Side-chain replacements in a minibinder for bacterial gluconokinase

The target, gluconokinase, has this sequence: MGVSGSGKTTIGKLLSDRLNCQFYDADDFHPSNNIEKMSRGIPLNDNDRLPWLLKLNDIVSNAIKEGKSGVMACSALKEQYRQIIGRNYPQKITWIYLRGDYATIRDRLEKRSNHFMPEDLLCSQFDALEEPHNAINVDISFDENKLIEQITNQL

The starting design, an 89-residue minibinder, has this one: QSRRRFLRILVDITRSILRDLREKGQTRAYRVFRKAYEELAARVRAGEATQELEDEMWDLFVDIVRVLNGLPLIPSNFSPNLPWRREYQ

Co-folded model of the target and the binder:
């Protein structure tokens, strides 16, 4: 979990390859109404997120019920979102927090795209961020191979 | 302890989406689900933190989210005879 530009997809794919398990991008599971709102630059409200969070809960719970491992890239910025996703098997979910300060994340996003994320959108993600208490914390300023090693040593 | 925390989260979220039901003009659904919500929330406020209460609170929450989004109710794996489902149908 982490804000946009924290490396969730990159780190998530590397980790799923290391663990030889399925990778999931949570953004792939938004209902069409959410995709339409986001394409128009309209922010999602909690009502928009709840069907999406329940879909993520279903995916995670079914994988665990089938005895399968997986890695999911998801922003999951609020405690309530994380609790919904992991509700059925809370003891079988490991949260990994990709931590970076605002300046570090902004600089990474500027390097990746000619169309920068507006400052108010990145600000709103940091404002919404409720840092997890029981997560593997990784500092995104470190090398990706070191991050993967730190994660696997704590699993 | 973690169940008590999760029950409080469910109570707060469910209150919010009940308000959304009312604002959308779904008066009958609101009345039925509000009655069930008040009974379960009172048990949480009284300090009950059982698996049975968590399962019922979760199923109520899921049903309200589905109704709010125009989706049919789905079978529950935890409580097959939910009081609000009989009244809502």
């Amino acid at each position: 979990m982490g804000v946009s530009g924290s490396g969730k997809t990159t780190i998530g794919k590397l980790l799923s390859d290391r663990l030889n398990c399925q990778f999931y991008d949570a953004d792939d599971f938004h209902p069409s109404n959410n995709i339409e709102k986001m394409s128009r630059g309209i922010p999602l409200n909690d009502n928009d997120r709840l069907p999406w969070l329940l879909k993520l809960n279903d995916i995670v719970s079914n994988a665990i019920k089938e005895g399968k491992s997986g890695v999911m890239a998801c922003s999951a910025l609020k405690e309530q979102y994380r609790q919904i996703i992991g509700r059925n098997y809370p003891q079988k979910i490991t949260w990994i927090y990709l931590r970076g300060d605002y300046a570090t994340i902004r600089d990474r996003l500027e390097k990746r795209s000619n169309h920068f994320m507006p400052e108010d959108l990145l600000c709103s993600q940091f404002d919404a961020l409720e840092e997890p208490h029981n997560a593997i914390n990784v500092d995104i300023s470190f090398d990706e191979n070191k991050l993967i090693e730190q994660i696997t040593n704590q699993l | 302890q973690s169940r008590r925390r999760f029950l409080r989260i469910l109570v707060d979220i469910t209150r919010s989406i009940l308000r959304d039901l009312r604002e959308k003009g779904q008066t009958r659904a609101y009345r039925v689900f509000r009655k069930a919500y008040e009974e379960l929330a009172a048990r949480v406020r009284a300090g009950e933190a059982t698996q049975e209460l968590e399962d019922e609170m979760w199923d109520l929450f899921v049903d309200i989210v589905r109704v709010l989004n125009g989706l049919p109710l789905i079978p529950s794996n935890f409580s097959p005879n939910l009081p609000w489902r009989r009244e809502y149908q």

The site is mostly helical. The target's L50, P51, L54 and I84 form a hydrophobic patch, bordered by the polar N47, N57, Q80 and Q83 and by R87 on a loop. The binder meets it with F6, I9 and I13 from helix 1 and W58, F61, V62, V65 and L68 from helix 3, while its E54 and D55 form salt bridges with the target's R87. All structures and binding effects here are model predictions, and experiments might show otherwise.

The first trial, I13L, is expected to help. In helix 1, the isoleucine rests against the target's L50 and Q80, whereas the leucine only grazes Q80 and I84. The binder's N69 also comes to lie against the target's P51. Thinner contact at position 13 does not explain the gain, though leucine's greater preference for helices may contribute. I13L is carried forward.

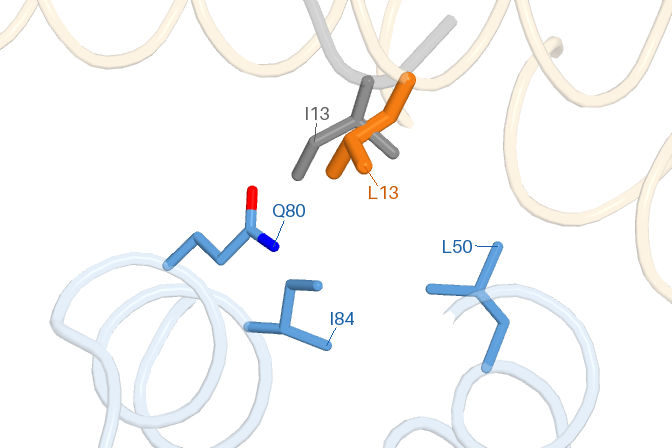
I13L beside the target's L50, Q80 and I84, with the old side chain gray, the new one orange and target residues blue. In every panel, a dashed line is a polar contact in that particular model; the discussion ignores those that don't recur across predictions.

F6P/N69L gives a far poorer predicted binder, with no reliable placement on the target. The binder's F6 had lain against the target's Q83 and R87, and its N69 against P51. Proline removes the aromatic ring and a backbone hydrogen-bond donor from helix 1, making it the likelier cause, but the pair cannot be separated. Both are dropped.

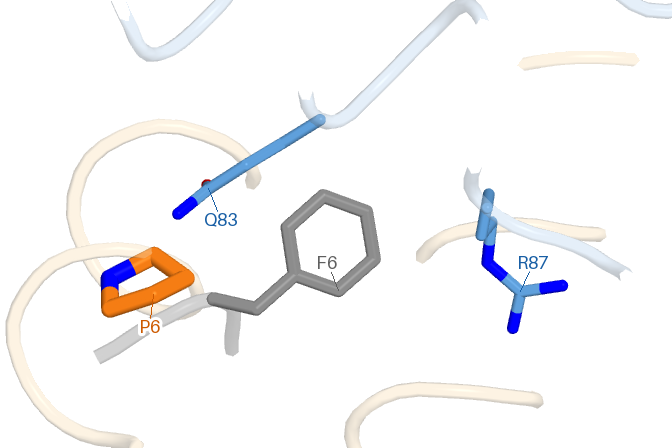
F6P with the target's Q83 and R87.

E54Q/F78Q is expected to hurt badly, and no dependable pose emerges. Both binder residues had engaged the target's R87, E54 through a salt bridge from helix 3 and F78 by packing from a loop. Glutamine offers neither the charge nor the ring, so the arginine plausibly loses two partners at once. Neither replacement is kept.

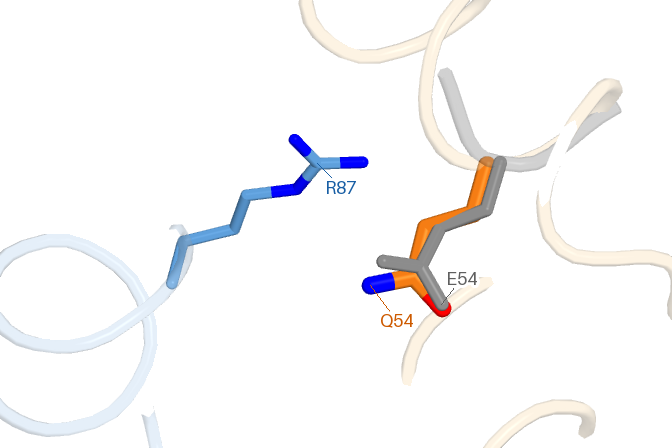
E54Q with the target's R87, the two designs superposed.

With V32I, predicted binding is about unchanged. This position in helix 2 makes no lasting contact with the target as either residue, so the extra carbon has nothing to act on at the interface. The best design so far keeps its valine.

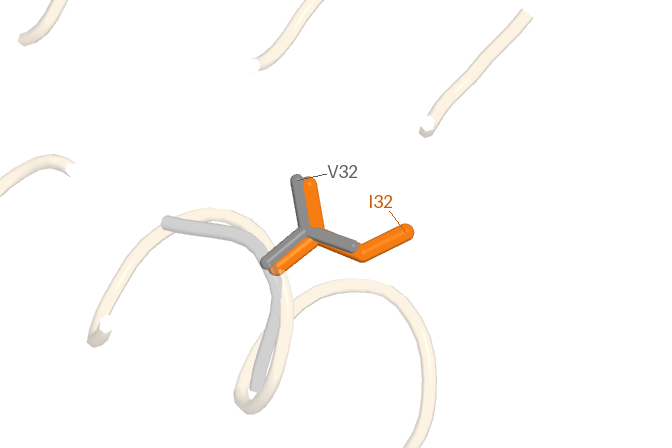
V32I, with no target residue close enough to be drawn.

A much poorer predicted binder comes from L13I/D20E/I64A/V65L, although the contacts look respectable. The binder's restored I13 meets the target's L50, and E20 keeps the aspartate's hydrogen bond to N47 while also leaning on that residue. Position 64 stays off the interface, and L65 covers the target's L50, P51 and L54 as valine did. Elsewhere, the binder's I17 gains contact with L50 and its F61 with L54, but its N69 leaves P51. The contacts do not account for so large a drop. Undoing I13L or losing the binder's own packing at position 64 could contribute, and the set is discarded.

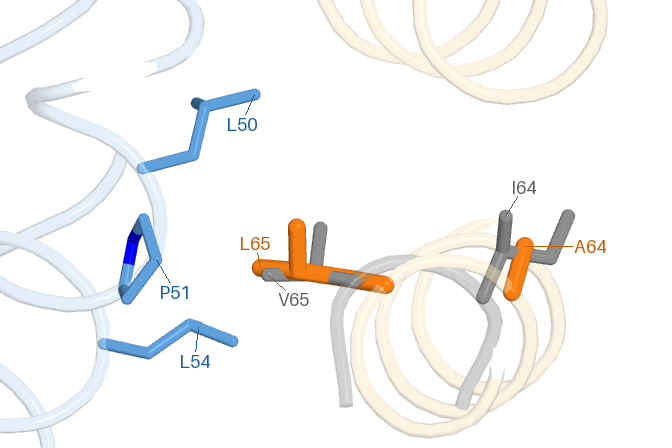
V65L and I64A with the target's L50, P51 and L54.

D12N/I17V/F78Y is expected to help. In helix 1, position 12 has no stable target contact before or after, and position 17 goes from brushing the target's N47 and L50 to brushing only L50. The loop tyrosine loses the phenylalanine's contact with the target's R87 and finds no regular partner. No new contact explains the improvement, and all three replacements are carried forward together.

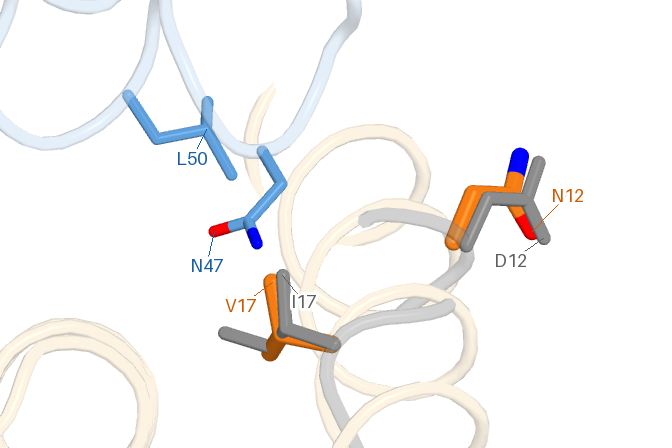
I17V and D12N with the target's N47 and L50.

V65R on its own is expected to hurt severely, leaving no convincing bound arrangement. The binder's valine had sat on the target's L50, P51 and L54. Arginine brings a long, charged side chain to that nonpolar surface, where it would probably have to shed water without finding a countercharge. Valine stays.

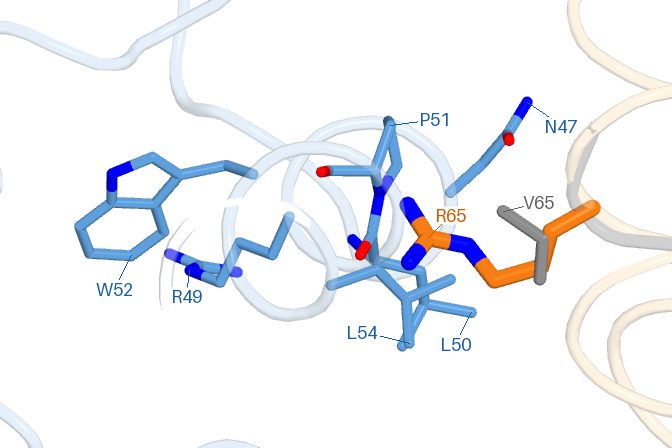
V65R near the target's L50, P51 and L54, the two designs superposed.

I64T/N77Q makes a better predicted binder. Position 64 remains away from the target. In the binder's loop, N77 had only just reached the target's K65, and glutamine, one carbon longer, forms a hydrogen bond with it. Two more hydrogen bonds appear, a backbone one between the binder's S16 and the target's N47, and another between the binder's Y78 and the target's N88. These polar links around the patch may explain the gain, though neither replacement can take the credit alone. Both join the best design so far.

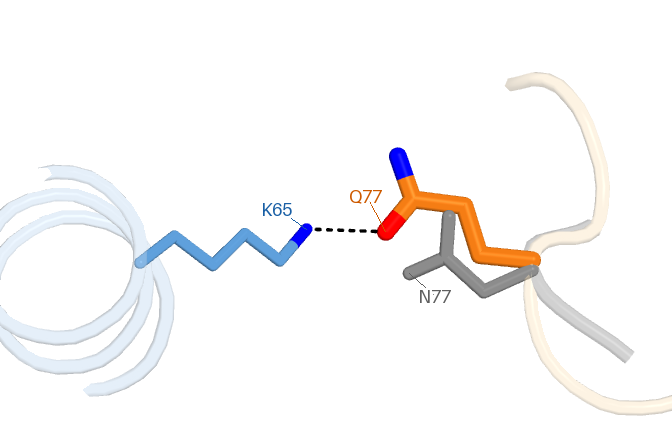
N77Q with the target's K65.

I9V/D55T/V65A is expected to do serious harm, and the binder cannot be placed with confidence. Its I9 had rested on the target's Q80, its D55 had paired with R87, and its V65 had covered L50, P51 and L54. Shortening two hydrophobic side chains and removing a charge presumably weakens three parts of the interface together. None is retained.

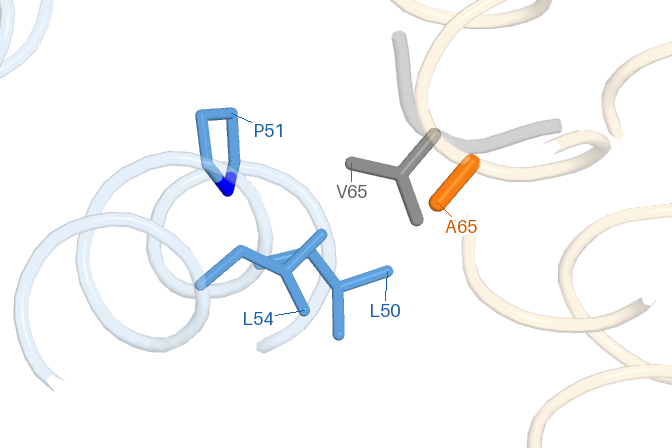
V65A with the target's L50, P51 and L54.

F6R/R19Q/R28E/Y78F is a far poorer predicted binder, without a trustworthy pose. The binder's R19 and R28 had no persistent target contacts. F6R, however, swaps the ring lying on the target's Q83 and R87 for a positive charge beside that arginine, and Y78F removes the hydroxyl available for bonding to the target's N88. Phenylalanine served at position 78 in earlier designs, so suspicion falls more on position 6. All four are dropped.

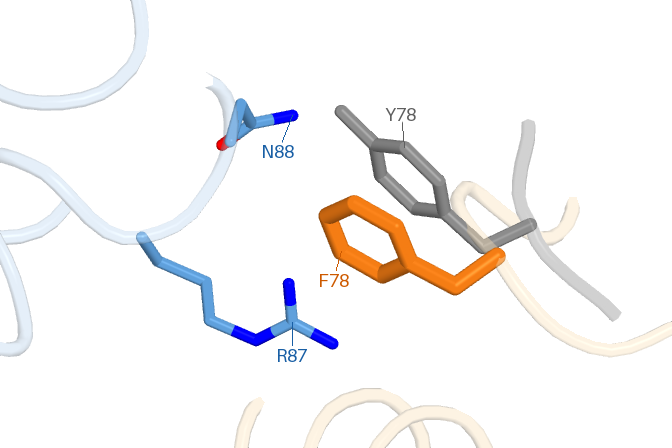
Y78F with the target's R87 and N88.

I9R/Q51W/V65L is expected to hurt greatly, and the binder adopts a different pose. Its R9 hydrogen-bonds to the target's Q80 where isoleucine had packed, and W51 in helix 3 loses the glutamine's faint contact with the target's R87. The binder's L65 holds only L54, giving up L50 and P51. The new hydrogen bond seems poor compensation for the lost hydrophobic fit, although which replacement moves the binder is unclear. The set is not kept.

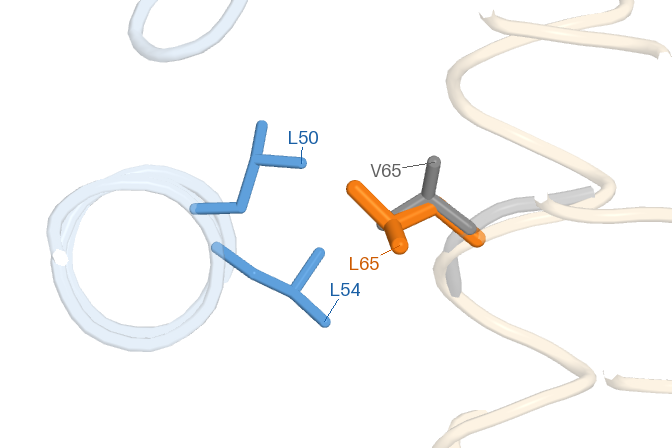
V65L with the target's L50 and L54, the two designs superposed.

Predicted binding is much poorer with L13A/F61R, which yields no credible complex. In the best design so far, the binder's L13 and F61 both press on the target's L50, from helices 1 and 3. Alanine probably leaves a gap there, while arginine puts a charge against a hydrocarbon surface. Both original residues stay.

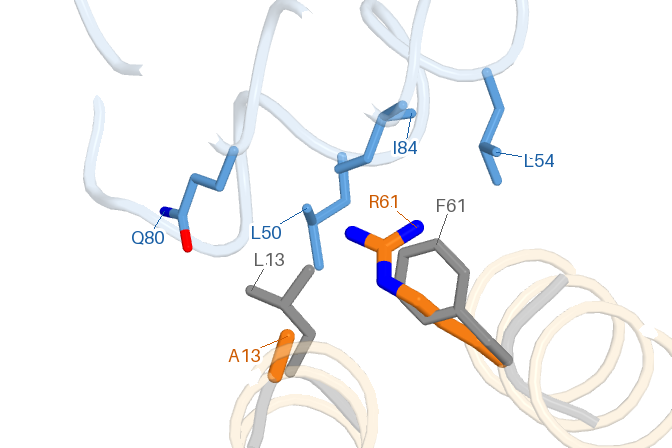
F61R and L13A with the target's L50, L54, Q80 and I84, the two designs superposed.

L13F/V32I/K35R/I74V is expected to help. Where the binder's leucine met only the target's L50, phenylalanine spans D46, L50, Q80 and I84, and the binder's F61 now reaches I84 too. Positions 32, 35 and 74 make no sustained target contact before or after, and V32I alone made little difference earlier. The likeliest explanation is that the ring fills the space between L50 and I84 more completely. All four are carried forward.

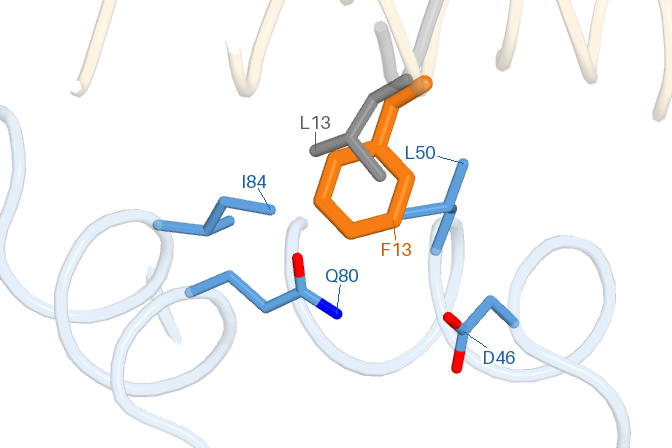
L13F with the target's D46, L50, Q80 and I84.

F13L/E87K gives a poorer predicted binder. Position 13 retreats from the target's D46, Q80 and I84, keeping only L50. The binder's residue 87, in helix 4, stays clear of the target with either charge. This supports the value of the ring, though an indirect effect of the charge reversal cannot be excluded. Neither replacement is adopted.

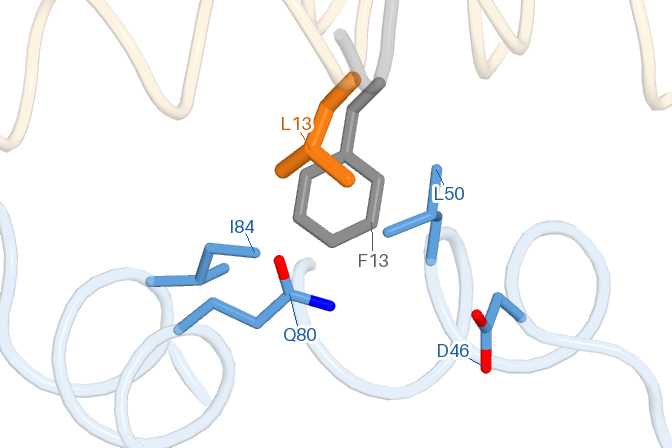
F13L with the target's D46, L50, Q80 and I84.

V17Y/E54M is expected to hurt heavily, with no well-defined pose. The binder's V17 had lightly touched the target's N47 and L50, and a tyrosine may be too bulky there. Methionine cannot maintain the salt bridge from the binder's E54 to the target's R87. Either could be responsible, and both are dropped.

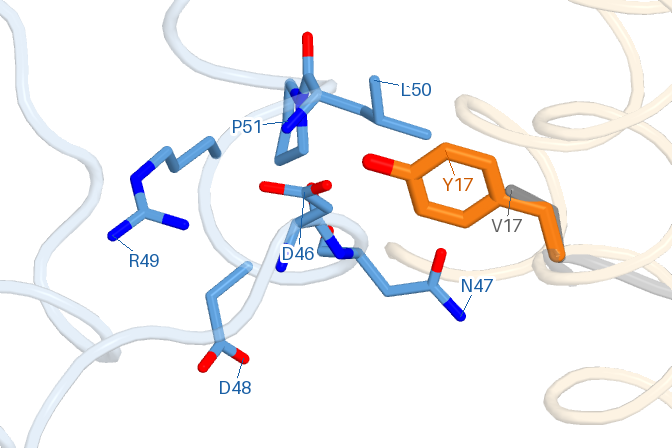
V17Y near the target's D46, N47 and L50, the two designs superposed.

F6V alone makes a far poorer predicted binder that has no reliable position on the target. Valine is still hydrophobic, but it is short, less suited to a helix, and lacks the flat face that the binder's phenylalanine lays against the target's Q83 and R87. Together with the proline and arginine variants, this suggests that the ring itself matters. F6 stays.

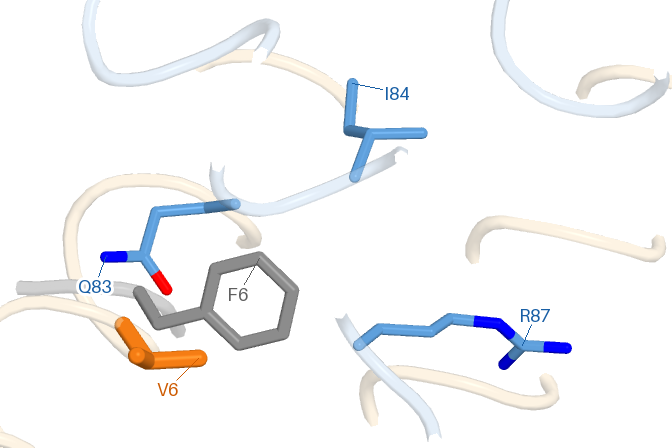
F6V with the target's Q83, I84 and R87.

The best design overall comes from the L13F/V32I/K35R/I74V trial and differs from the start by D12N/I13F/I17V/V32I/K35R/I64T/I74V/N77Q/F78Y. It is a far better predicted binder than the starting design, with a confidently modelled interface, although the hydrogen bond from its Q77 to the target's K65 is no longer among the main contacts.

Its sequence is: QSRRRFLRILVNFTRSVLRDLREKGQTRAYRIFRRAYEELAARVRAGEATQELEDEMWDLFVDTVRVLNGLPLVPSQYSPNLPWRREYQ

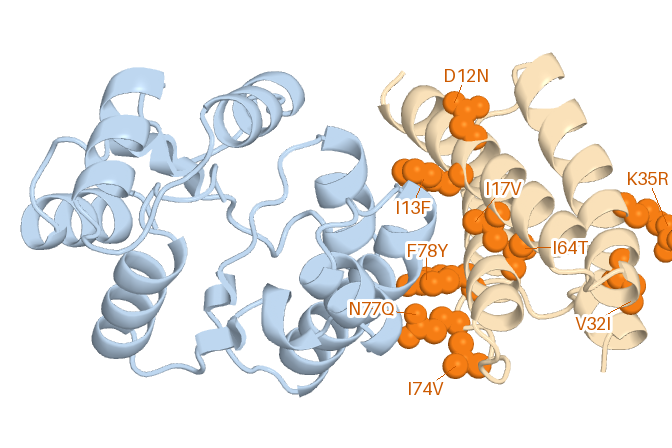
The whole final complex, with the target pale blue, the binder pale orange and the side chains that differ from the start as orange spheres.

For this target, the predictions favor close nonpolar cover of L50, P51, L54 and I84. The binder supplies it with aromatic rings at 13, 58 and 61 and compact valines at 62 and 65, flanked by I9 on the target's Q80 and N69 on P51. W58 and V62 were never replaced, so their case rests on contacts alone. Around the target's R87, the predictions favor phenylalanine at binder position 6 and acidic residues at 54 and 55, though the acids were only changed alongside other residues. At the rim, hydrogen bonds from the binder's S16 and D20 to the target's N47, and from its Y78 to N88, complete the modelled interface.

The clearest things to avoid are losing the ring at binder position 6 and putting arginine at 65, each expected to be very costly by itself. Combined replacements also argue, less directly, against neutralizing the partners of the target's R87, shrinking 9, 13 or 65, placing arginine at 9 or 61, using leucine at 65, and adding bulk at 17.